The target is a BrnT family toxin from a Deltaproteobacteria bacterium.

Target sequence: MRFRELEAEWDDDNIEHIARHGVTPEEVEEIVYEDCYPSWIVRGRRRGIKETRWTVFGQTCAGRYLIAVIAPYTQRGVWRAVTARDMEHHTRRRYQQWRRS

Starting binder sequence: ESEVEEEFYRRFEQAMVEVDSFPDASPELKEKARKELESYRKKFEEMVEKGEDEDDLELFLIEFEFLMENIDEILREDDERRERERERERQ

Backbone model:
Amino acid sequence: MRFRELEAEWDDDNIEHIARHGVTPEEVEEIVYEDCYPSWIVRGRRRGIKETRWTVFGQTCAGRYLIAVIAPYTQRGVWRAVTARDMEHHTRRRYQQWRRS
Amino acid sequence: ESEVEEEFYRRFEQAMVEVDSFPDASPELKEKARKELESYRKKFEEMVEKGEDEDDLELFLIEFEFLMENIDEILREDDERRERERERERQ
Repeated sequence: MRFRELEAEWDDDNIEHIARHGVTPEEVEEIVYEDCYPSWIVRGRRRGIKETRWTVFGQTCAGRYLIAVIAPYTQRGVWRAVTARDMEHHTRRRYQQWRRS
Repeated sequence: ESEVEEEFYRRFEQAMVEVDSFPDASPELKEKARKELESYRKKFEEMVEKGEDEDDLELFLIEFEFLMENIDEILREDDERRERERERERQ
């Protein structure tokens, strides 16, 4: 599912969470909205969690390779970041392969 | 232990078994794969010990699954290459 019609919802909690990994809200928005590069977006599921979550593999406009987990709340018109951080080496390789295919 | 921890160890054991499932892949590549898998297990255990958030542990598991796929690809390619080399030597 594409999230272009949803707005990012930020509060102190999720901003602080991703800041632990050196990630800014702007960087997450760049990969979710695919501002500069296409993103690989996969539906995720964890037992015991009611909300739908998506994993986003993307590259920011500055060239940073990020992986993020987001949760859409379509009835409210928003999505929220759950976490985000740099891709590990092998994940970056898989994303690059996906992007070329 | 949490559900994410149980899933990680299940996938870790699966990966260790799969490394051994390539009869012709080089022992050196298999040992490198095992060491890389063990390195990730140690990192996961460190994250758990530090009290890392379950959402961050879940993300690590997702990346571990990609590591498993990468290892499979490397070992499968080497296994097939060595099989082709034996075929040529018979001719």

All structures and changes in binding described here were predicted by computation, not measured.

## Mutant 1: E3W

The mutation E3W, in the binder's first helix, left predicted binding essentially unchanged. The glutamate had formed a salt bridge with target R47, whereas the tryptophan lay against target R46 and R47. An aromatic ring can stack with arginine, which may have made up for the lost charge pair. The starting design remained the parent sequence.

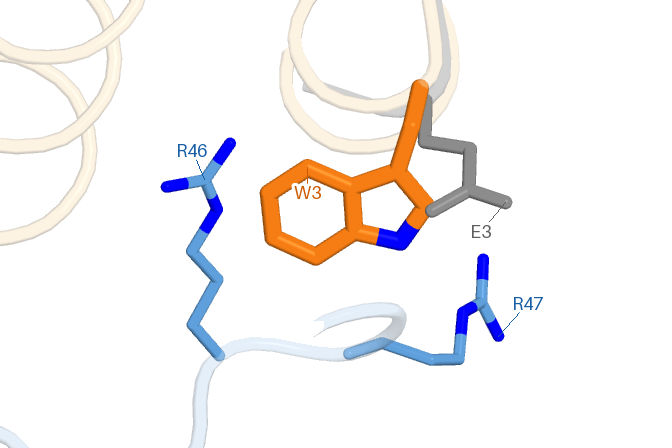
E3W beside target R46 and R47, with the old side chain in gray, the new one in orange and the target's residues in blue. The close-ups each come from a single predicted structure, whose polar contacts are dashed; a bond that most other predictions lack is treated as absent in the text.

## Mutant 2: E3D, E63Y, F64L

With E3D, E63Y and F64L together, computed binding went down sharply. The mutant could not be placed reliably on the target. In the parent sequence, E63 on helix 3 had made a salt bridge with target R85 and hydrogen bonds to T91 and the E88 backbone, while F64 only grazed target H90. Putting a bulky, uncharged ring at 63 was a plausible cause, though it was not tested alone.

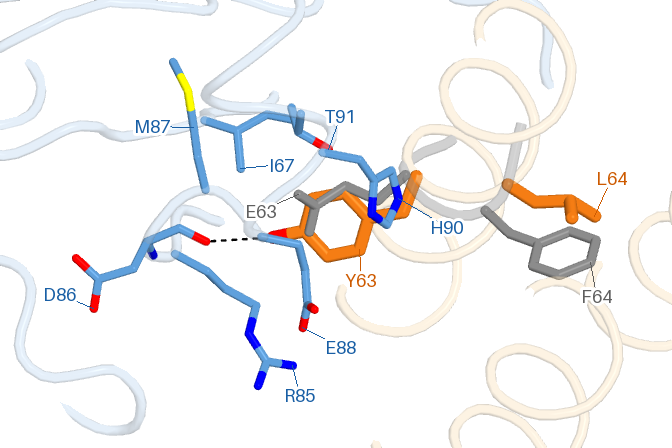
E63Y and F64L with target I67, R85, E88, H90 and T91.

## Mutant 3: N70S

N70S, on helix 3, was favored by the calculation. The asparagine had hardly reached target H90, but the serine hydrogen-bonded to both H90 and R94, suggesting that a small hydroxyl group fitted there better. Elsewhere, binder L59, F60 and E63 gained contact with target V69, E88 and I67, respectively, while binder Y40 let go of H90. This mutant became the parent sequence.

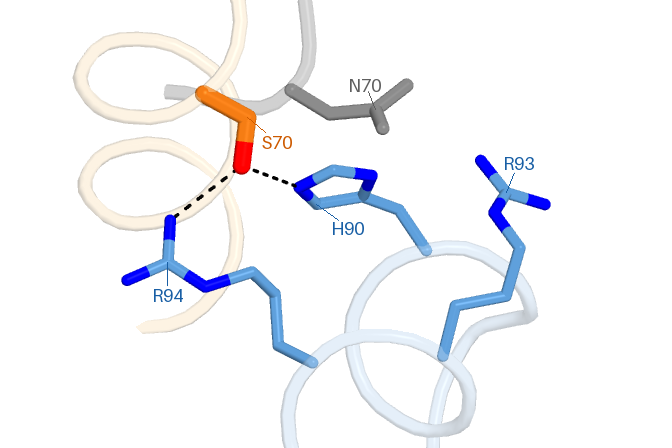
N70S with target H90, R93 and R94.

## Mutant 4: E36N, D56L, E58D

The combination of E36N, D56L and E58D greatly reduced predicted binding. No dependable model of the complex emerged. Binder D56 had hydrogen-bonded to target H17, H21 and T83, which a leucine side chain cannot do, so this change may have been the costly one. Binder E58 had paired with target R46, and E36, on helix 2, had only brushed target H90.

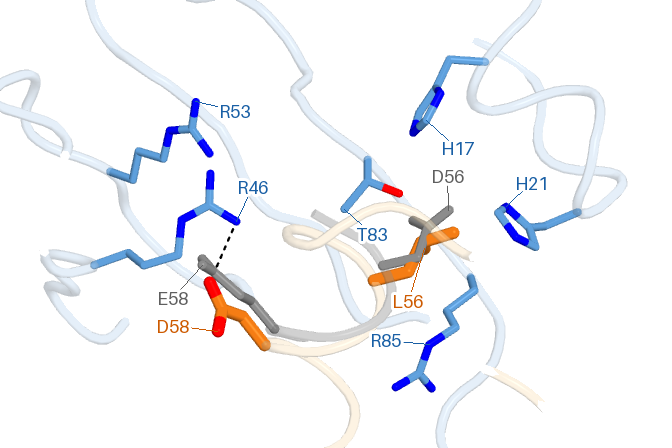
D56L and E58D with target H17, H21, R46 and T83.

## Mutant 5: L59A, F60N, L67I

L59A, F60N and L67I, all on helix 3, were strongly disfavored as a set. Binder L59 had nestled against I67, V69, T83 and R85 on the target's strands, a surface that alanine scarcely reached. Binder N60 lost the phenylalanine's contact with target E88, while the isoleucine at 67 still met target H90. The loss of nonpolar bulk at 59 probably mattered, although the mutations were not separated.

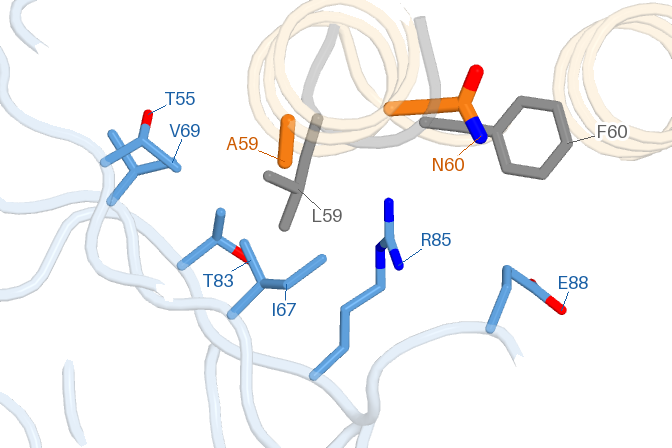
L59A and F60N with target I67, V69, T83, R85 and E88.

## Mutant 6: D55M, E58K, E69D

For D55M, E58K and E69D, computed binding fell steeply. The mutant's position on the target was uncertain. All three original residues had formed salt bridges with target arginines: D55 with R46 and R53, E58 with R46, and E69 with R94. Removing one negative charge and reversing another near R46 would be expected to suit this basic patch poorly.

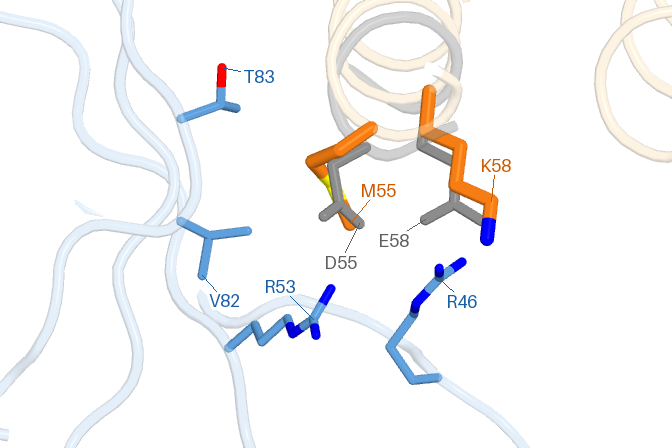
D55M and E58K with target R46, R53, V82 and T83.

## Mutant 7: E63N

On its own, E63N caused a large drop in predicted binding. The asparagine kept the hydrogen bond to target T91 and still touched E88. It lost the salt bridge to target R85, the hydrogen bond to the E88 backbone and the contact with I67. Glutamate's reach and charge therefore seemed to be worth more than any repulsion from the nearby acidic side chain of target E88.

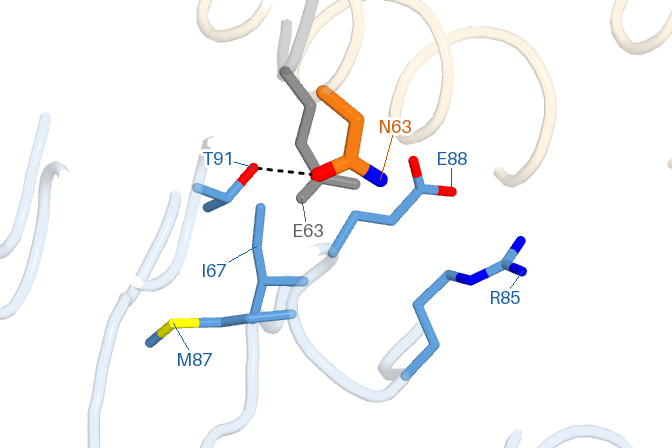
E63N with target I67, R85, E88 and T91.

## Mutant 8: L59E, S70E, E73Y

The calculation heavily disfavored the mutant carrying L59E, S70E and E73Y. It gave no trustworthy binding geometry. L59E would bring a charge up to nonpolar target I67 and V69, and S70E replaced the serine that had bonded to target H90 and R94. Either could have contributed. Binder E73 had no consistent partner in the parent sequence.

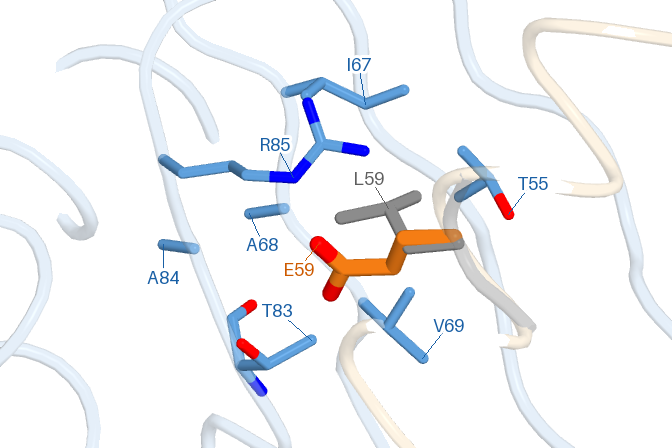
L59E, with the mutant overlaid on the parent sequence's pose, near target I67, V69, T83 and R85.

## Mutant 9: K43Q, E69Q, E73D

After K43Q, E69Q and E73D, predicted binding was reduced. Binder Q69 hydrogen-bonded to target R94 in place of the glutamate's salt bridge, and D73 formed a new salt bridge to that arginine. On helix 2, Q43 lost the lysine's faint contact with target E88, and binder L59 also parted from target V69. With gains and losses mixed, the contacts offered no clear explanation.

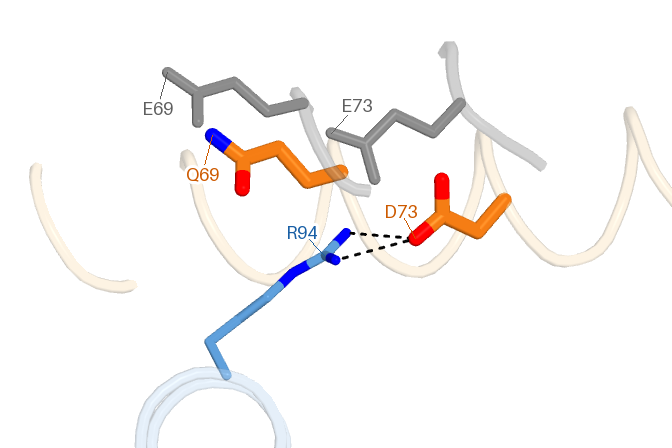
E69Q and E73D with target R94.

## Mutant 10: E58N

E58N made no appreciable difference to computed binding. The asparagine gave up the salt bridge with target R46 and stayed only marginally in contact with it. That charge pair appeared dispensable, perhaps because binder E54 and D55 also paired with R46. The mutation was not carried forward.

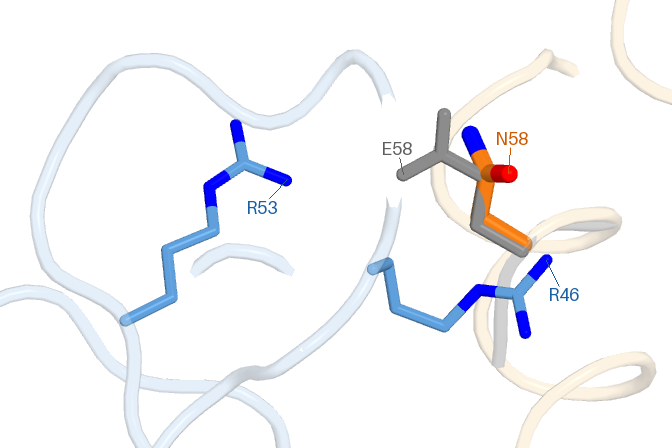
E58N with target R46 and R53.

## Mutant 11: E3R, F60L, S70I

Computed binding went down when E3R, F60L and S70I were combined. Binder I70 rested against target H90 and R94 but could not make the serine's hydrogen bonds. Binder L60 made weaker contact with target E88 than the phenylalanine had, and R3 sat at the fringe of the interface near target R47, a like charge. Any of these could have played a part.

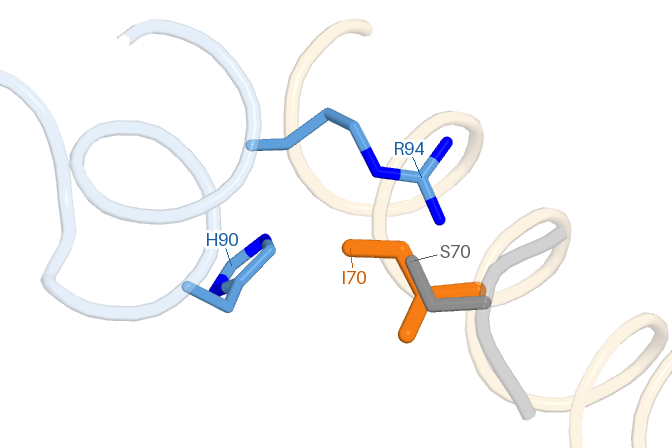
S70I with target H90 and R94.

## Mutant 12: I62R, E63N, E69D

Introducing I62R, E63N and E69D lowered predicted binding by a wide margin. The binder's placement could not be determined with confidence. E63N had already been very damaging alone and may have been enough here. In addition, I62R put a long, positive side chain where isoleucine had just reached target T55, and E69D shortened an acid that had paired with target R94.

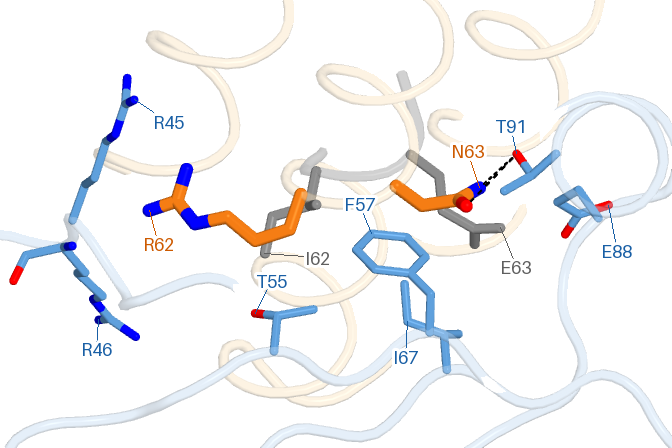
E63N and I62R with target R45, R46, T55, F57, I67, E88 and T91.

## Mutant 13: K43L, E54D, D56E

K43L, E54D and D56E together sent computed binding far down. Binder E56 still hydrogen-bonded to target H17 and T83 but no longer to H21. The shorter D54 lost the salt bridge with target R46, and L43 made no lasting contact. Both acid swaps preserved charge, so side-chain length may have mattered at the start of helix 3.

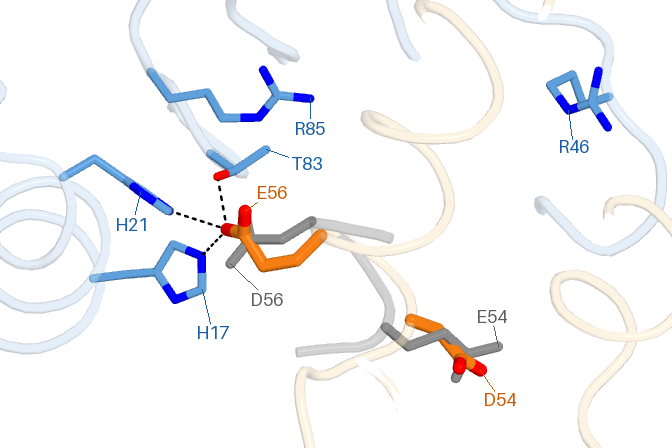
D56E and E54D with target H17, H21, R46 and T83.

## Mutant 14: E58D

With E58D alone, predicted binding stayed about level, and the parent sequence was retained. The aspartate remained against target R46 without forming the salt bridge, again suggesting that this bond added little. By inference, the large loss in mutant 4 owed more to D56L or E36N than to E58D.

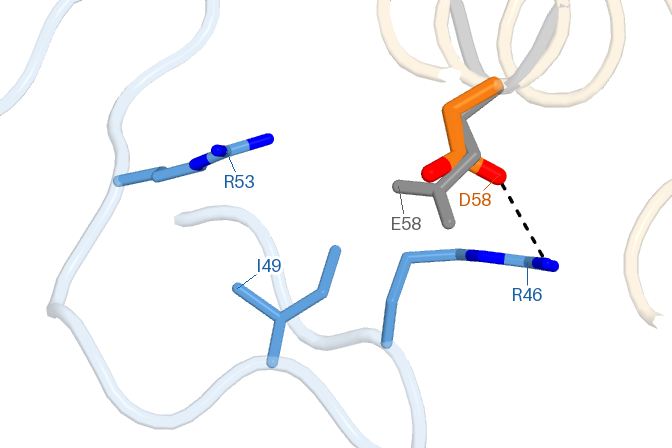
E58D with target R46, I49 and R53.

## Mutant 15: I62V, F66Q, E73D

With I62V, F66Q and E73D, computed binding went up. Binder F66 had lain against target W40 and F57, with a backbone hydrogen bond to R94. The glutamine left W40, touched F57, T91 and R94, and hydrogen-bonded to R94. Binder D73 added a salt bridge to the same arginine, and V62 lightly touched target T55, F57 and I67.

Binder S70 lost its hydrogen bonds, while E36 gained one to target H90. The new polar contacts around R94 may explain the gain, but no mutation was isolated, and E73D had also appeared in the disfavored mutant 9. All three were carried into the new parent sequence.

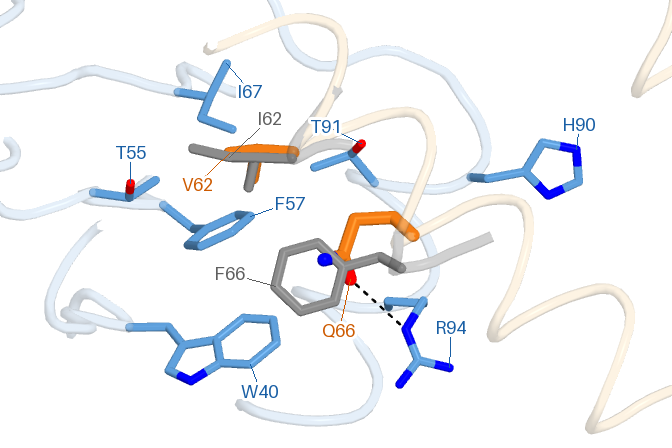
F66Q and I62V with target W40, T55, F57, I67, T91 and R94.

## Mutant 16: A33V, K42E, E63N

The set A33V, K42E and E63N was strongly disfavored by the calculation. The model did not settle on a reliable complex. Binder A33 and K42, on helix 2, had made no regular contact with the target. The likeliest cause was again E63N, which removed the acid paired with target R85.

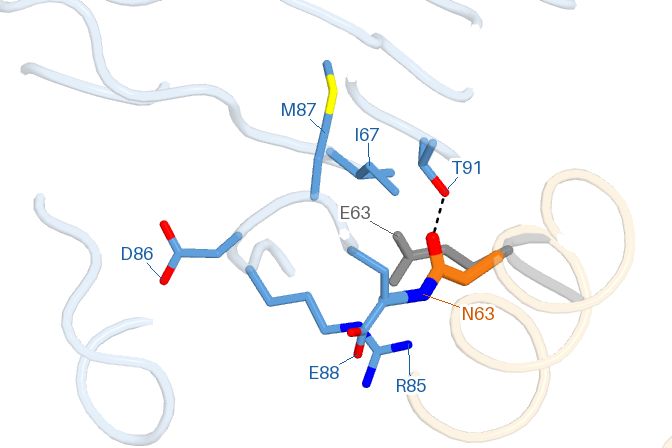
E63N with target I67, R85, E88 and T91.

## Mutant 17: D56Y, E58Q, Q66H

Under D56Y, E58Q and Q66H, predicted binding was much reduced. No credible bound arrangement was found. D56Y put a large ring in place of the aspartate bonded to target H17 and T83, and Q66H replaced the glutamine bonded to target R94. Either was a likelier cause than E58Q, since binder E58 no longer engaged the target consistently.

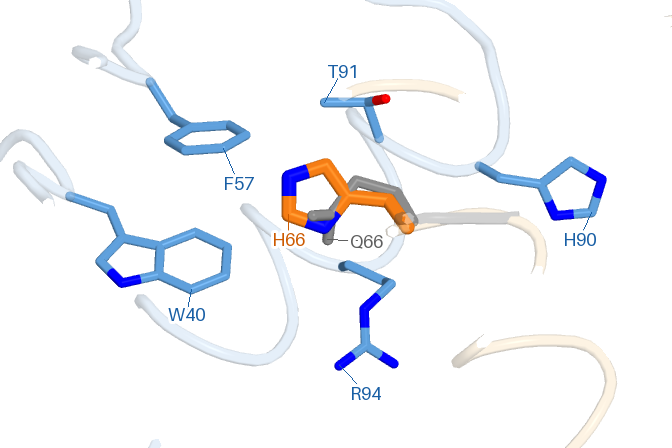
Q66H, with the mutant overlaid on the parent sequence's pose, near target W40, F57, H90, T91 and R94.

## Final design and what the predictions favored

The best design was mutant 15, which differed from the start by I62V, F66Q, N70S and E73D. Its predicted binding was improved over the starting design, and its interface was modelled with confidence.

Final binder sequence: ESEVEEEFYRRFEQAMVEVDSFPDASPELKEKARKELESYRKKFEEMVEKGEDEDDLELFLVEFEQLMESIDDILREDDERRERERERERQ

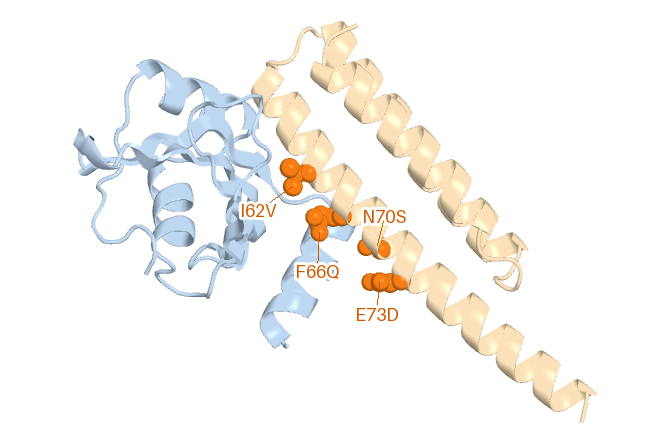
The final complex, with the target in pale blue, the binder in pale orange and the side chains that differ from the start as orange spheres.

Binder helix 3 carried most of the interface. The clearest preference was for glutamate at 63, long enough to reach target R85, T91 and the E88 backbone. The predictions also favored leucine at 59 against target I67 and V69, aspartate at 56 to bond with target H17 and T83, and aspartate at 55 opposite target R53, although these were only changed alongside other positions.

Near target H90 and R94, the calculation favored serine over asparagine at 70, and glutamine at 66 with aspartate at 73 when accompanied by valine at 62. Binder E36, Y40 and L67 also lay against H90 in the final design. Position 3 tolerated tryptophan, and position 58 tolerated asparagine or aspartate.

The changes to avoid, according to the predictions, were replacing E63, shrinking or charging L59, swapping D56 for a larger side chain, and putting a positive charge in place of the acids facing target R46 and R53. Only the first of these was shown by a single mutation.